# A nanobody against a Bifidobacterium GCN5-related N-acetyl transferase

The nanobody covered an exposed strand near the N-terminus of the target, a GCN5-related N-acetyl transferase from Bifidobacterium, and one face of the neighbouring helix. CDR2 and the adjoining framework paired with the strand, while CDR3 lay against the helix's far end. All structures and binding effects described here were computed, not measured.

Target sequence: MAVHLLAFDGNRAVATCRFYADPDHSDQPGRYVIARLAVLPDAQGRGIGSQLLADAERRIAHSGGTIAAVHSENDHYKFYERRGYQLTDELYDDGRHGWLIKALI

Starting nanobody: QVQLVESGGGLVQAGGSLRLSCAVSGRTFSDLGFGWFRQAPGKEREFVAGIDWTGFIRYVADSAKGRFTISRDNAKNSVYLQMDSLKPEDTALYYCAAARRGSYYALYRAADYDYWGQGTQVTVSS

In silico complex, binder last:
């Protein structure tokens, strides 16, 4: 089951993501994916994306999750690395995108 | 203690809309996060939508994404579920639930909610 998160500015949804238990890494039972993090262009630069990511992480941890995973394009690796994610060796398309993970506690 | 009273259910044709309301009393409304759950006969209770105590973060199940919107009105101590593009599969008893601020829960699991209403029936005919 996926849970969709929405961040609102007043009555307007300005950012979204979703999270779900990772079906492709069942040997890591506490692993969740956070996917499709997006912030509307006119709402970018206000920290909303990082707030939504942190909220997803807290909710995953509260549900007993221990690892958050994101699949990211390489021009966004720094965004996730600054927020405690580590790039894994699961890389694709000559490293143009890949999986990053963060231990949750 | 917190009391939750749902209303606004009823019979509606597929493709139609309903707005459910949840009147909240007994504790400061702004200290609570809220969720809507539903249960069809013979099925487990399932998450529909949730909203944190500020309204900044809202949560929607896959089955409701793009069709259902949760909201809160602090002035009226009320929580709403706007349901659009209704399908027969949406037929269920709909519950409003609340959780305390500071007991920061996932808001998508029934076990994370401390207070529950008695439910309002939604029936969608084809």
């Amino acid at each position: 089951m996926a849970v969709h998160l929405l961040a609102f500015d007043g009555n307007r949804a300005v950012a979204t993501c979703r999270f779900y238990a990772d079906p492709d890494h069942s040997d890591q039972p506490g692993r969740y994916v956070i996917a499709r993090l997006a912030v509307l262009p006119d709402a970018q630069g206000r920290g909303i994306g990082s707030q939504l990511l942190a909220d997803a992480e807290r909710r995953i941890a509260h549900s007993g999750g221990t690892i958050a995973a994101v699949h990211s394009e390489n021009d966004h690796y720094k965004f996730y690395e600054r927020r405690g994610y580590q790039l894994t060796d699961e890389l694709y398309d000559d490293g143009r995108h890949g999986w990053l993970i963060k231990a949750l506690i | 203690q917190v009391q939750l009273v749902e209303s606004g259910g009823g019979l509606v044709q597929a493709g139609g809309s309903l707005r459910l309301s949840c009147a909240v009393s007994g504790r400061t409304f702004s200290d609570l996060g809220f969720g809507w759950f539903r249960q069809a006969p013979g099925k487990e209770r399932e998450f529909v939508a949730g909203i944190d105590w500020t309204g900044f973060i809202r949560y929607v199940a896959d089955s409701a994404k793009g069709r259902f919107t949760i909201s809160r009105d602090n002035a009226k101590n009320s929580v709403y579920l706007q349901m659009d593009s209704l399908k027969p599969e949406d037929t269920a008893l709909y519950y409003c639930a609340a959780a305390r601020r500071g007991s920061y829960y996932a808001l998508y699991r029934a076990a994370d909610y401390d207070y529950w209403g008695q439910g309002t029936q939604v029936t969608v005919s084809s």

Residues are numbered sequentially along each chain, without an antibody numbering scheme. Every candidate was made from the current lead, initially the starting nanobody, and compared with it.

## CDR3 at the end of the helix

The first substitution was A106L, at a CDR3 alanine that only grazed the target's Arg59, His62 and Ser63. The variant's predicted grip on the target loosened, and it was set aside. No reliable bound structure emerged, but leucine may have been too bulky so near the helix.

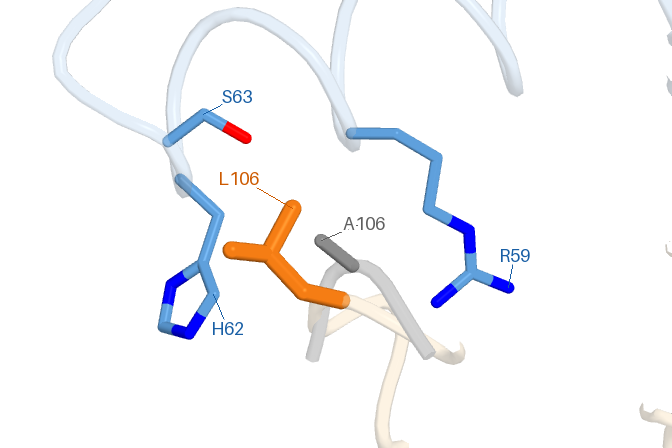
A106L beside target Arg59, His62 and Ser63, with the old side chain gray, the new one orange and target residues blue. The close-ups each come from a single predicted structure, whose polar contacts are dashed; some don't hold up in repeat predictions, and the text doesn't count them.

R109W replaced a CDR3 arginine that hydrogen-bonded to the backbone of target His62. The predicted effect was much weaker binding, so arginine stayed. The complex could not be modelled with confidence. A broad, rigid indole may have fitted poorly where a flexible chain had reached the helix end.

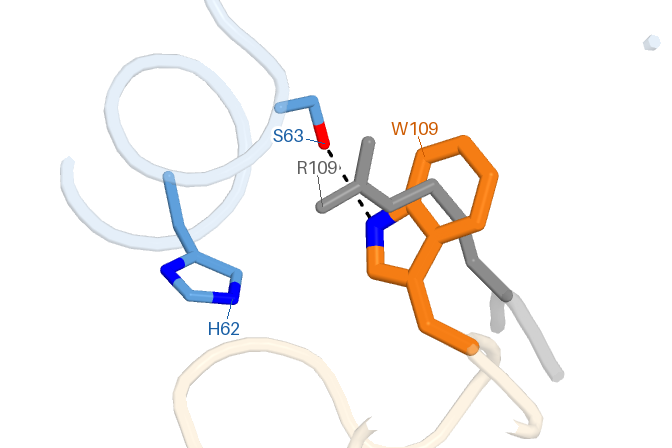
R109W near target His62 and Ser63.

Y104L changed a CDR3 tyrosine whose backbone hydrogen-bonded to target His62. When it was introduced into the current lead, predicted binding was greatly weakened, and the candidate was dropped. Its placement was uncertain. Leucine could in principle make the same backbone bond, so the original contact did not explain the loss.

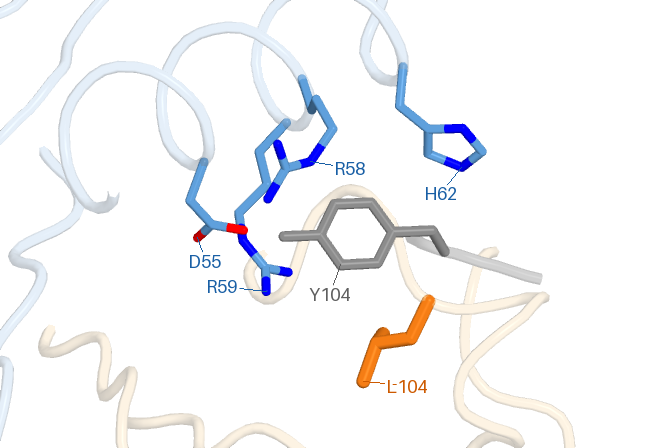
Y104L with target Asp55, Arg58, Arg59 and His62.

Y108L altered a CDR3 tyrosine that rested on target Val3 and Phe19 and hydrogen-bonded to Ser63. The modelled grip tightened, and this candidate became the current lead. Leu108 kept both hydrophobic contacts without the hydrogen bond, and framework Asp62 gained packing against target Ala2. The patch apparently valued a compact, nonpolar fit more than the hydroxyl.

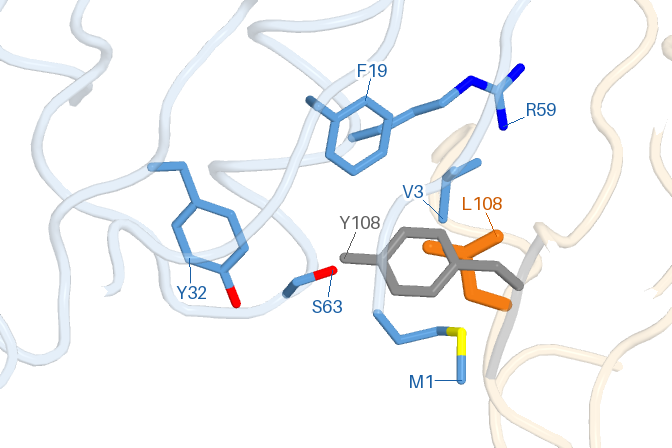
Y108L among target Val3, Phe19, Arg59 and Ser63.

In that lead, the binder's Ala106 sat against target Arg59 and His62, and the next candidate carried A106S. The predicted effect was stronger binding, and serine was carried forward. Ser106 kept both contacts and added a hydrogen bond to Arg59 involving the backbone. It was probably small enough for the space that leucine had not suited, while letting the loop settle against the helix.

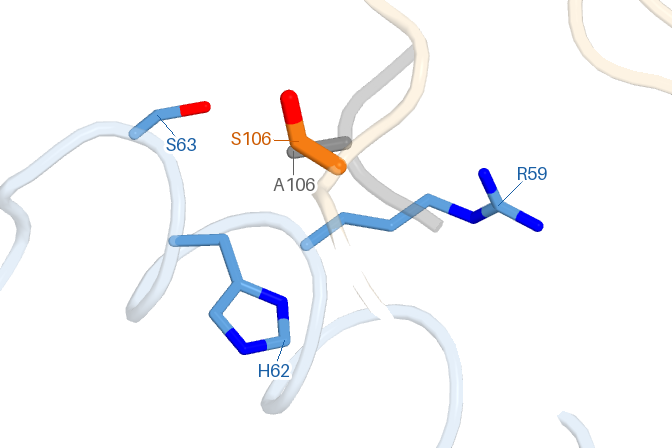
A106S beside target Arg59, His62 and Ser63.

L107G removed a CDR3 side chain that by then only brushed target Arg59. With it in the current lead, predicted binding improved, and the substitution was kept. Gly107 made equally little contact, though framework Val60 now packed against target His4. Glycine's backbone freedom may have eased the loop's fit, since no new local contact accounted for the gain.

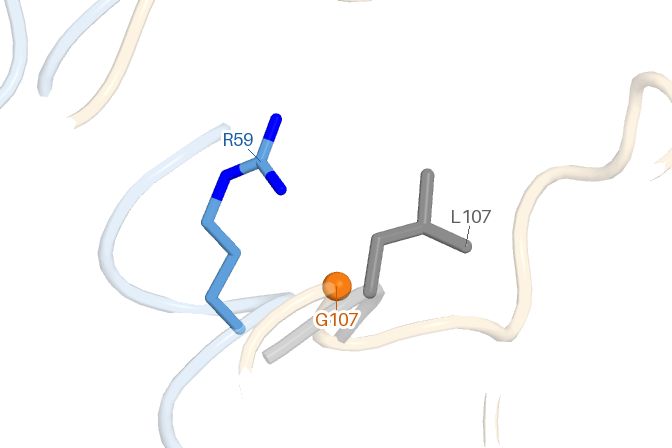
L107G next to target Arg59.

## CDR2 between strand and helix

One candidate combined I57E, R58Y, L108Y and R109H. In CDR2, Ile57 had touched target Ala7 and Asp55, and Arg58 had paired with the backbone of Leu6 and leaned on Phe8. In CDR3, Leu108 had covered target Val3 and Phe19, and Arg109 had scarcely reached His62.

The predicted grip loosened sharply, and all four were discarded. No dependable complex was obtained. Glutamate near target Asp55 could have been repelled, and L108Y reversed an earlier gain, but the individual effects could not be separated.

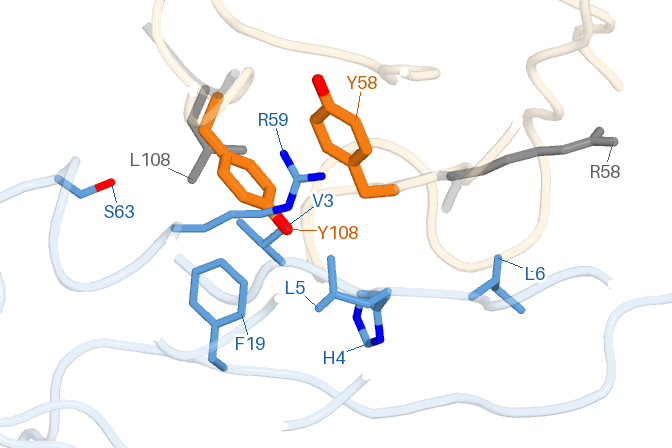
R58Y and L108Y laid onto the earlier design's pose, with target Val3, Leu6, Phe19 and Ser63.

I57L made a subtler change to the isoleucine bridging target Ala7 on the strand and Asp55 on the helix. Its computed effect was much weaker binding, so isoleucine remained. Leu57 kept both contacts, and the binder's Tyr59 regained a hydrogen bond to target Arg59. However, binder Val60 and Tyr104 lost their packing on target His4 and His62, respectively. Moving the side-chain branch seemed to shift how the whole nanobody sat.

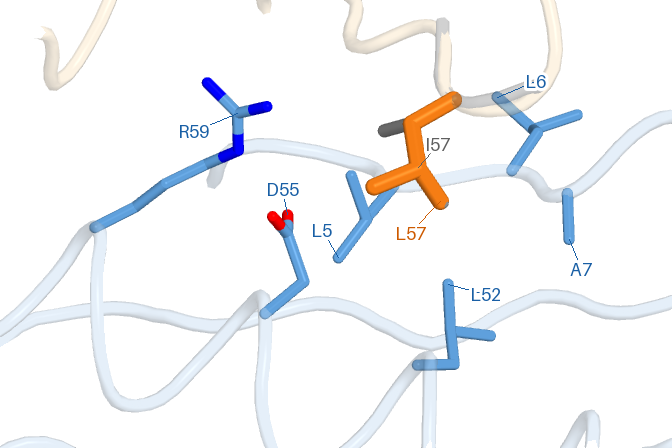
I57L among target Leu5, Ala7, Leu52 and Asp55.

F56Y, R58G, Y59L and S103Y came together. The binder's Phe56 had lain on target Ala7 and Gln51 and paired with the Phe8 backbone. Its Arg58 had contacted target Leu6 and Phe8, its Tyr59 had rested on Leu5 and Arg59, and its Ser103 had no persistent partner.

When these entered the current lead, computed binding was severely weakened, and none was kept. The binding mode was unresolved. Glycine could have destabilized the paired strand while giving up the Phe8 packing, though it was not tested alone.

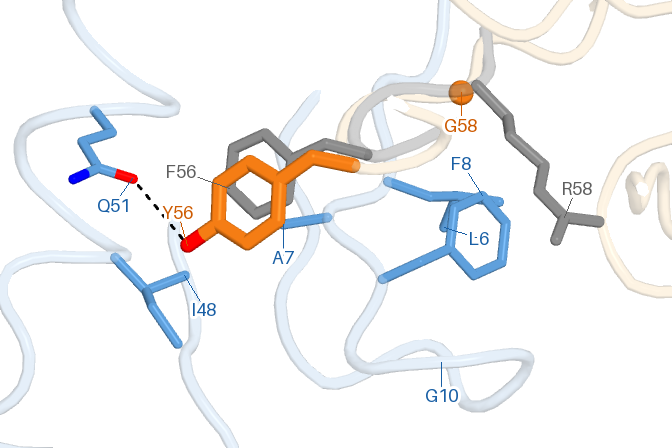
F56Y and R58G with target Leu6, Ala7, Phe8 and Gln51.

I57T returned to the binder isoleucine lying against target Ala7 and Asp55. The variant's predicted grip loosened greatly, and it was rejected. No convincing pose was found. Threonine kept isoleucine's branching next to the backbone but was smaller and polar. Together with the leucine result, this suggested that the site needed both isoleucine's shape and its hydrophobic bulk.

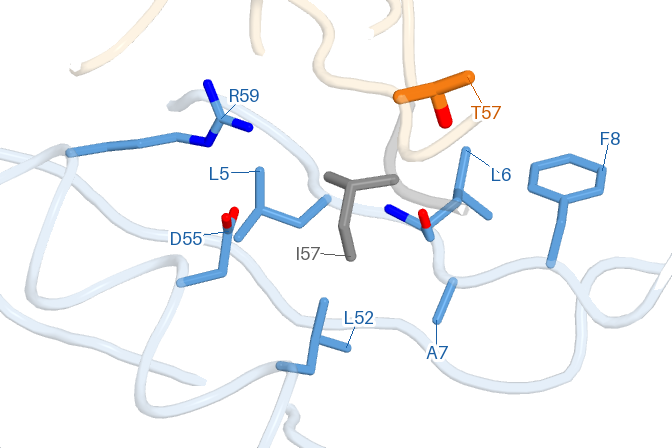
I57T laid onto the earlier design's pose, with target Leu5, Ala7, Leu52 and Asp55.

## Both loops along the helix face

The next candidate carried Y59F, Y104V, Y105N and R109Y. The binder's Tyr59 had packed against target Leu5 and Arg59. Tyr104 and Tyr105 had each made a backbone hydrogen bond to target His62, which Tyr104 also leaned on and Arg109 only skimmed.

The modelled effect was stronger binding, and this became the current lead. Phe59 preserved the packing on Leu5 and Arg59, and Val104 touched His62 without the hydrogen bond. Asn105 made a backbone hydrogen bond to target Arg58, and Tyr109 settled on Ser63. CDR3 may have found a better fit along the helix, but no single substitution could be credited. The result did show that position 104 could do without a ring in this setting.

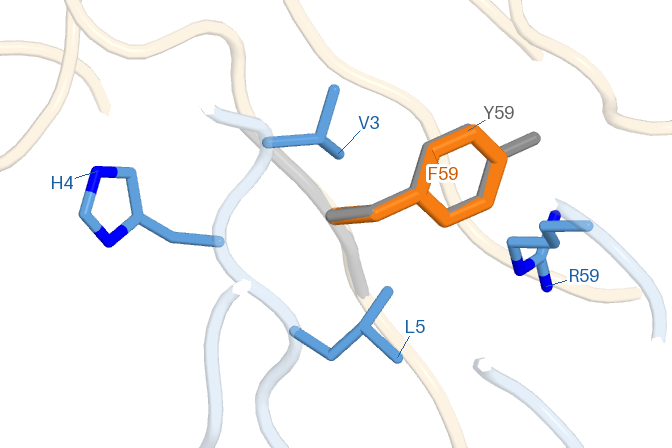
Y59F, one of the four substitutions, with target Val3, His4, Leu5 and Arg59.

S106E replaced the CDR3 serine that hydrogen-bonded to target Arg59 and packed on it and His62. Once it was introduced, predicted binding was greatly weakened, and serine was retained. Glu106 hardly reached Arg59, although binder Asp112 gained a hydrogen bond to His62. Rather than forming a salt bridge, the longer, charged side chain appeared to displace the loop.

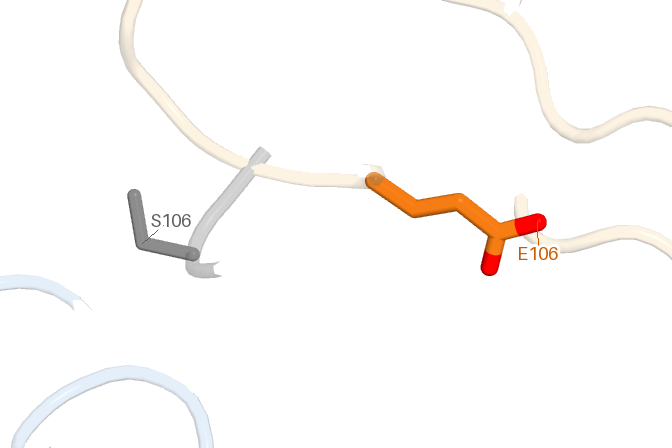
S106E, with the old binder laid onto the new pose and no target residue close enough to draw.

Y109L exchanged the CDR3 ring resting on target Ser63 for an aliphatic side chain. The computed grip loosened markedly, so tyrosine stayed. The model gave no trustworthy arrangement. Since tryptophan had also fared badly in an earlier lead, neither hydrophobicity nor aromaticity alone seemed sufficient, and tyrosine's particular shape or polar tip may have mattered.

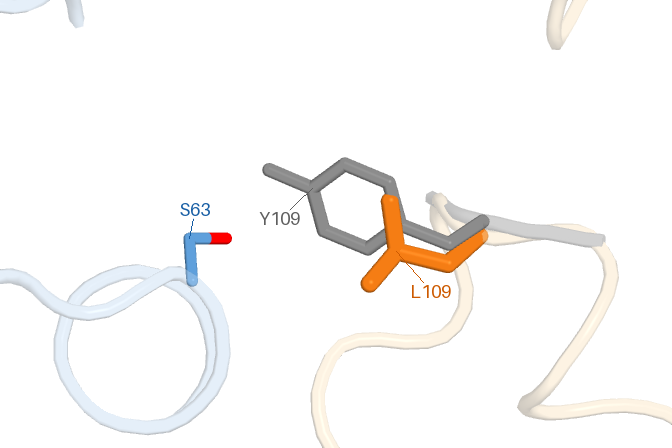
Y109L laid onto the earlier design's pose, beside target Ser63.

F56L, I57N, R58L and S106W were tested jointly. The three CDR2 residues had lined target Leu6, Ala7 and Phe8 and reached Gln51 and Asp55, while Ser106 had sat on Arg59 and His62. The predicted effect was far weaker binding, and the set was abandoned without a reliable pose. Losing Ile57 and enlarging position 106 had each been unfavorable before, so either might have contributed.

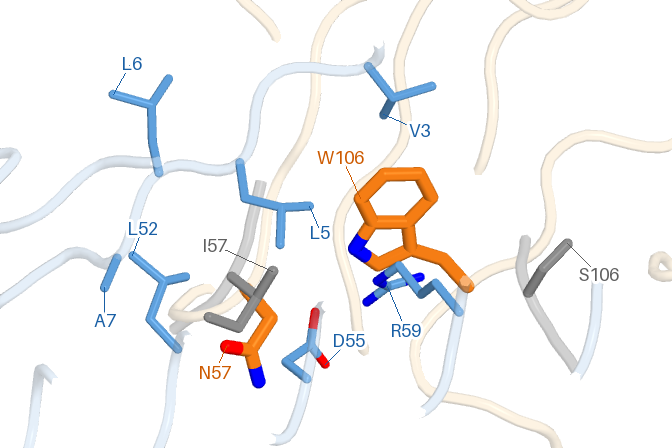
S106W and I57N laid onto the earlier design's pose, with target Leu5, Ala7, Asp55 and Arg59.

Another candidate combined G55P, N105D, S106G and Y109E. Gly55 in CDR2 had only glanced off target Phe8. Asn105 had hydrogen-bonded to target Arg58, Ser106 had contacted Arg59 and His62, and Tyr109 had covered Ser63.

With these in the current lead, predicted binding was drastically weakened, and the lead stood. The nanobody could not be placed confidently. Proline and glycine may have disturbed the loop shapes, and adding two acidic residues near the arginine-bearing helix did not rescue the combination.

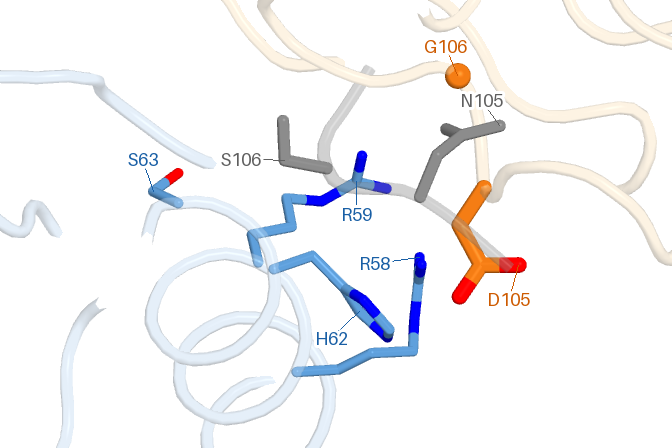
S106G and N105D laid onto the earlier design's pose, with target Arg58, Arg59, His62 and Ser63.

F59Y, V104Y, S106A and Y109L restored three starting residues and revisited leucine at 109. The binder's Phe59 had touched target Leu5 and Arg59, Val104 had touched His62, Ser106 had engaged Arg59 and His62, and Tyr109 had lain on Ser63. The modelled grip loosened substantially, and nothing was carried forward.

Tyr59 added a hydrogen bond to target Arg59, Tyr104 spread over Arg58, Arg59 and His62, and binder Asp112 engaged His62. However, Ala106 kept only its backbone bond to Arg59, and Leu109 had no lasting contact. The added contacts evidently did not compensate. Y109L, already unfavorable alone, was a plausible contributor.

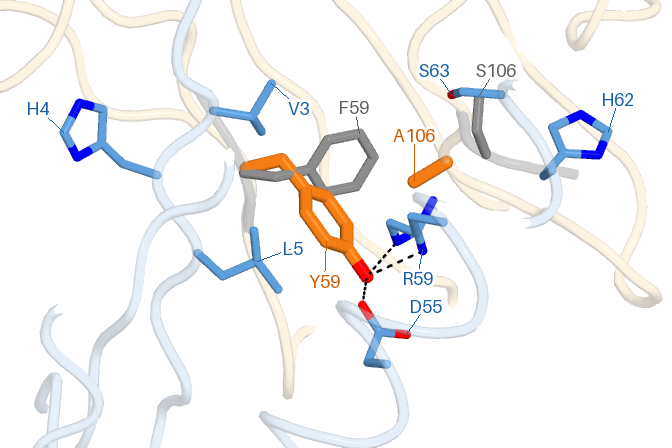
F59Y and S106A with target Leu5, Asp55, Arg59 and His62.

S106D put a short acidic side chain in place of the serine against target Arg59 and His62. The computed effect was much weaker binding, and serine again remained. No credible complex was modelled. Taken with leucine and glutamate, aspartate suggested that the site had little room beyond serine, even for a charge complementary to arginine.

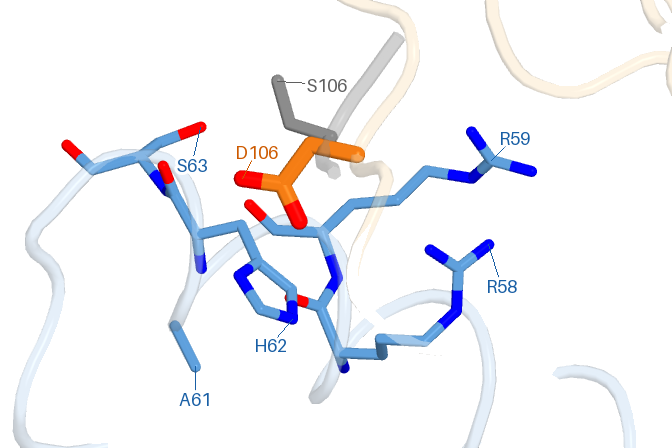
S106D laid onto the earlier design's pose, with target Arg58, Arg59, His62 and Ser63.

F59L removed the CDR2 ring that packed on target Leu5 and Arg59. When it was introduced, predicted binding was left essentially unchanged, and the current lead kept phenylalanine. Leu59 maintained both contacts and also reached target Val3. Hydrophobic coverage, rather than aromaticity, seemed to be what this position supplied.

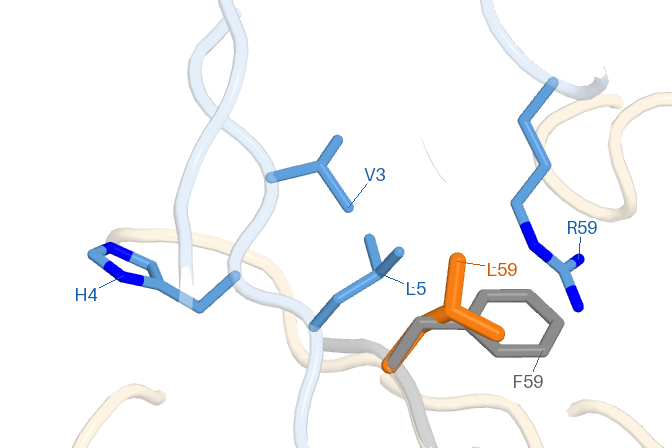
F59L among target Val3, His4, Leu5 and Arg59.

N105S shortened the CDR3 residue whose backbone hydrogen-bonded to target Arg58. The predicted grip neither tightened nor loosened appreciably, so asparagine stayed. Ser105 made the same bond, which probably explained why either small polar side chain served.

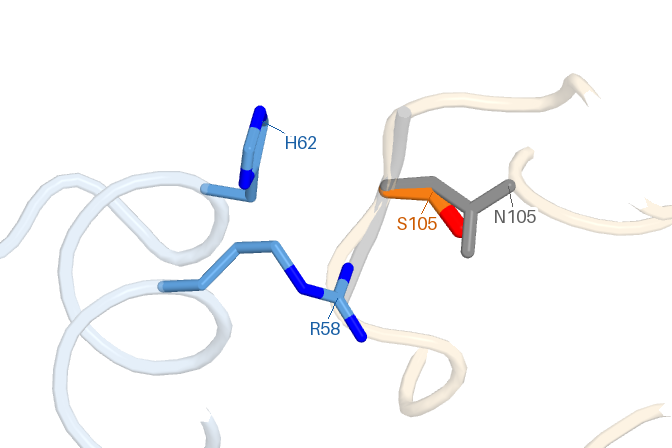
N105S beside target Arg58 and His62.

## The whole interface

The best design overall carried Y59F, Y104V, Y105N, A106S, L107G, Y108L and R109Y. Its interface was modelled with confidence, and its predicted binding was far stronger than that of the starting nanobody.

Final nanobody: QVQLVESGGGLVQAGGSLRLSCAVSGRTFSDLGFGWFRQAPGKEREFVAGIDWTGFIRFVADSAKGRFTISRDNAKNSVYLQMDSLKPEDTALYYCAAARRGSVNSGLYAADYDYWGQGTQVTVSS

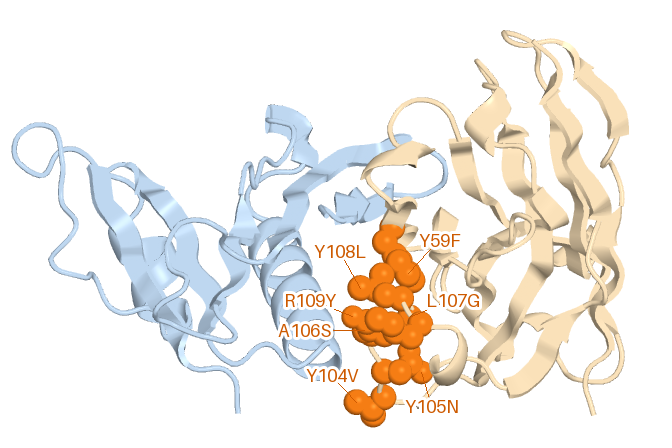
The final complex, with the target pale blue, the binder pale orange and side chains that differ from the start as orange spheres.

Along the strand, the predictions favored a backbone ladder joining binder Phe56, Arg58, Val60 and Asp62 to target Phe8, Leu6, His4 and Ala2, respectively, with binder Lys65 also resting on His4. Position 57 preferred isoleucine between target Ala7 and Asp55, while position 59 accepted phenylalanine or leucine over target Leu5 and Arg59. Binder Phe56 and Arg58 were changed only in combinations, so their side-chain requirements remained uncertain.

Along the helix, the predictions favored a compact CDR3: asparagine or serine at 105 by target Arg58, serine at 106 against Arg59 and His62, glycine at 107, and leucine at 108 on Val3 and Phe19. Valine at 104 on target His62 and tyrosine at 109 on Ser63 belonged to the best combination. The changes to avoid, on these predictions, were leucine or threonine at 57, bulky or acidic residues at 106, leucine or tryptophan at 109, and leucine at 104, at least in the starting loop.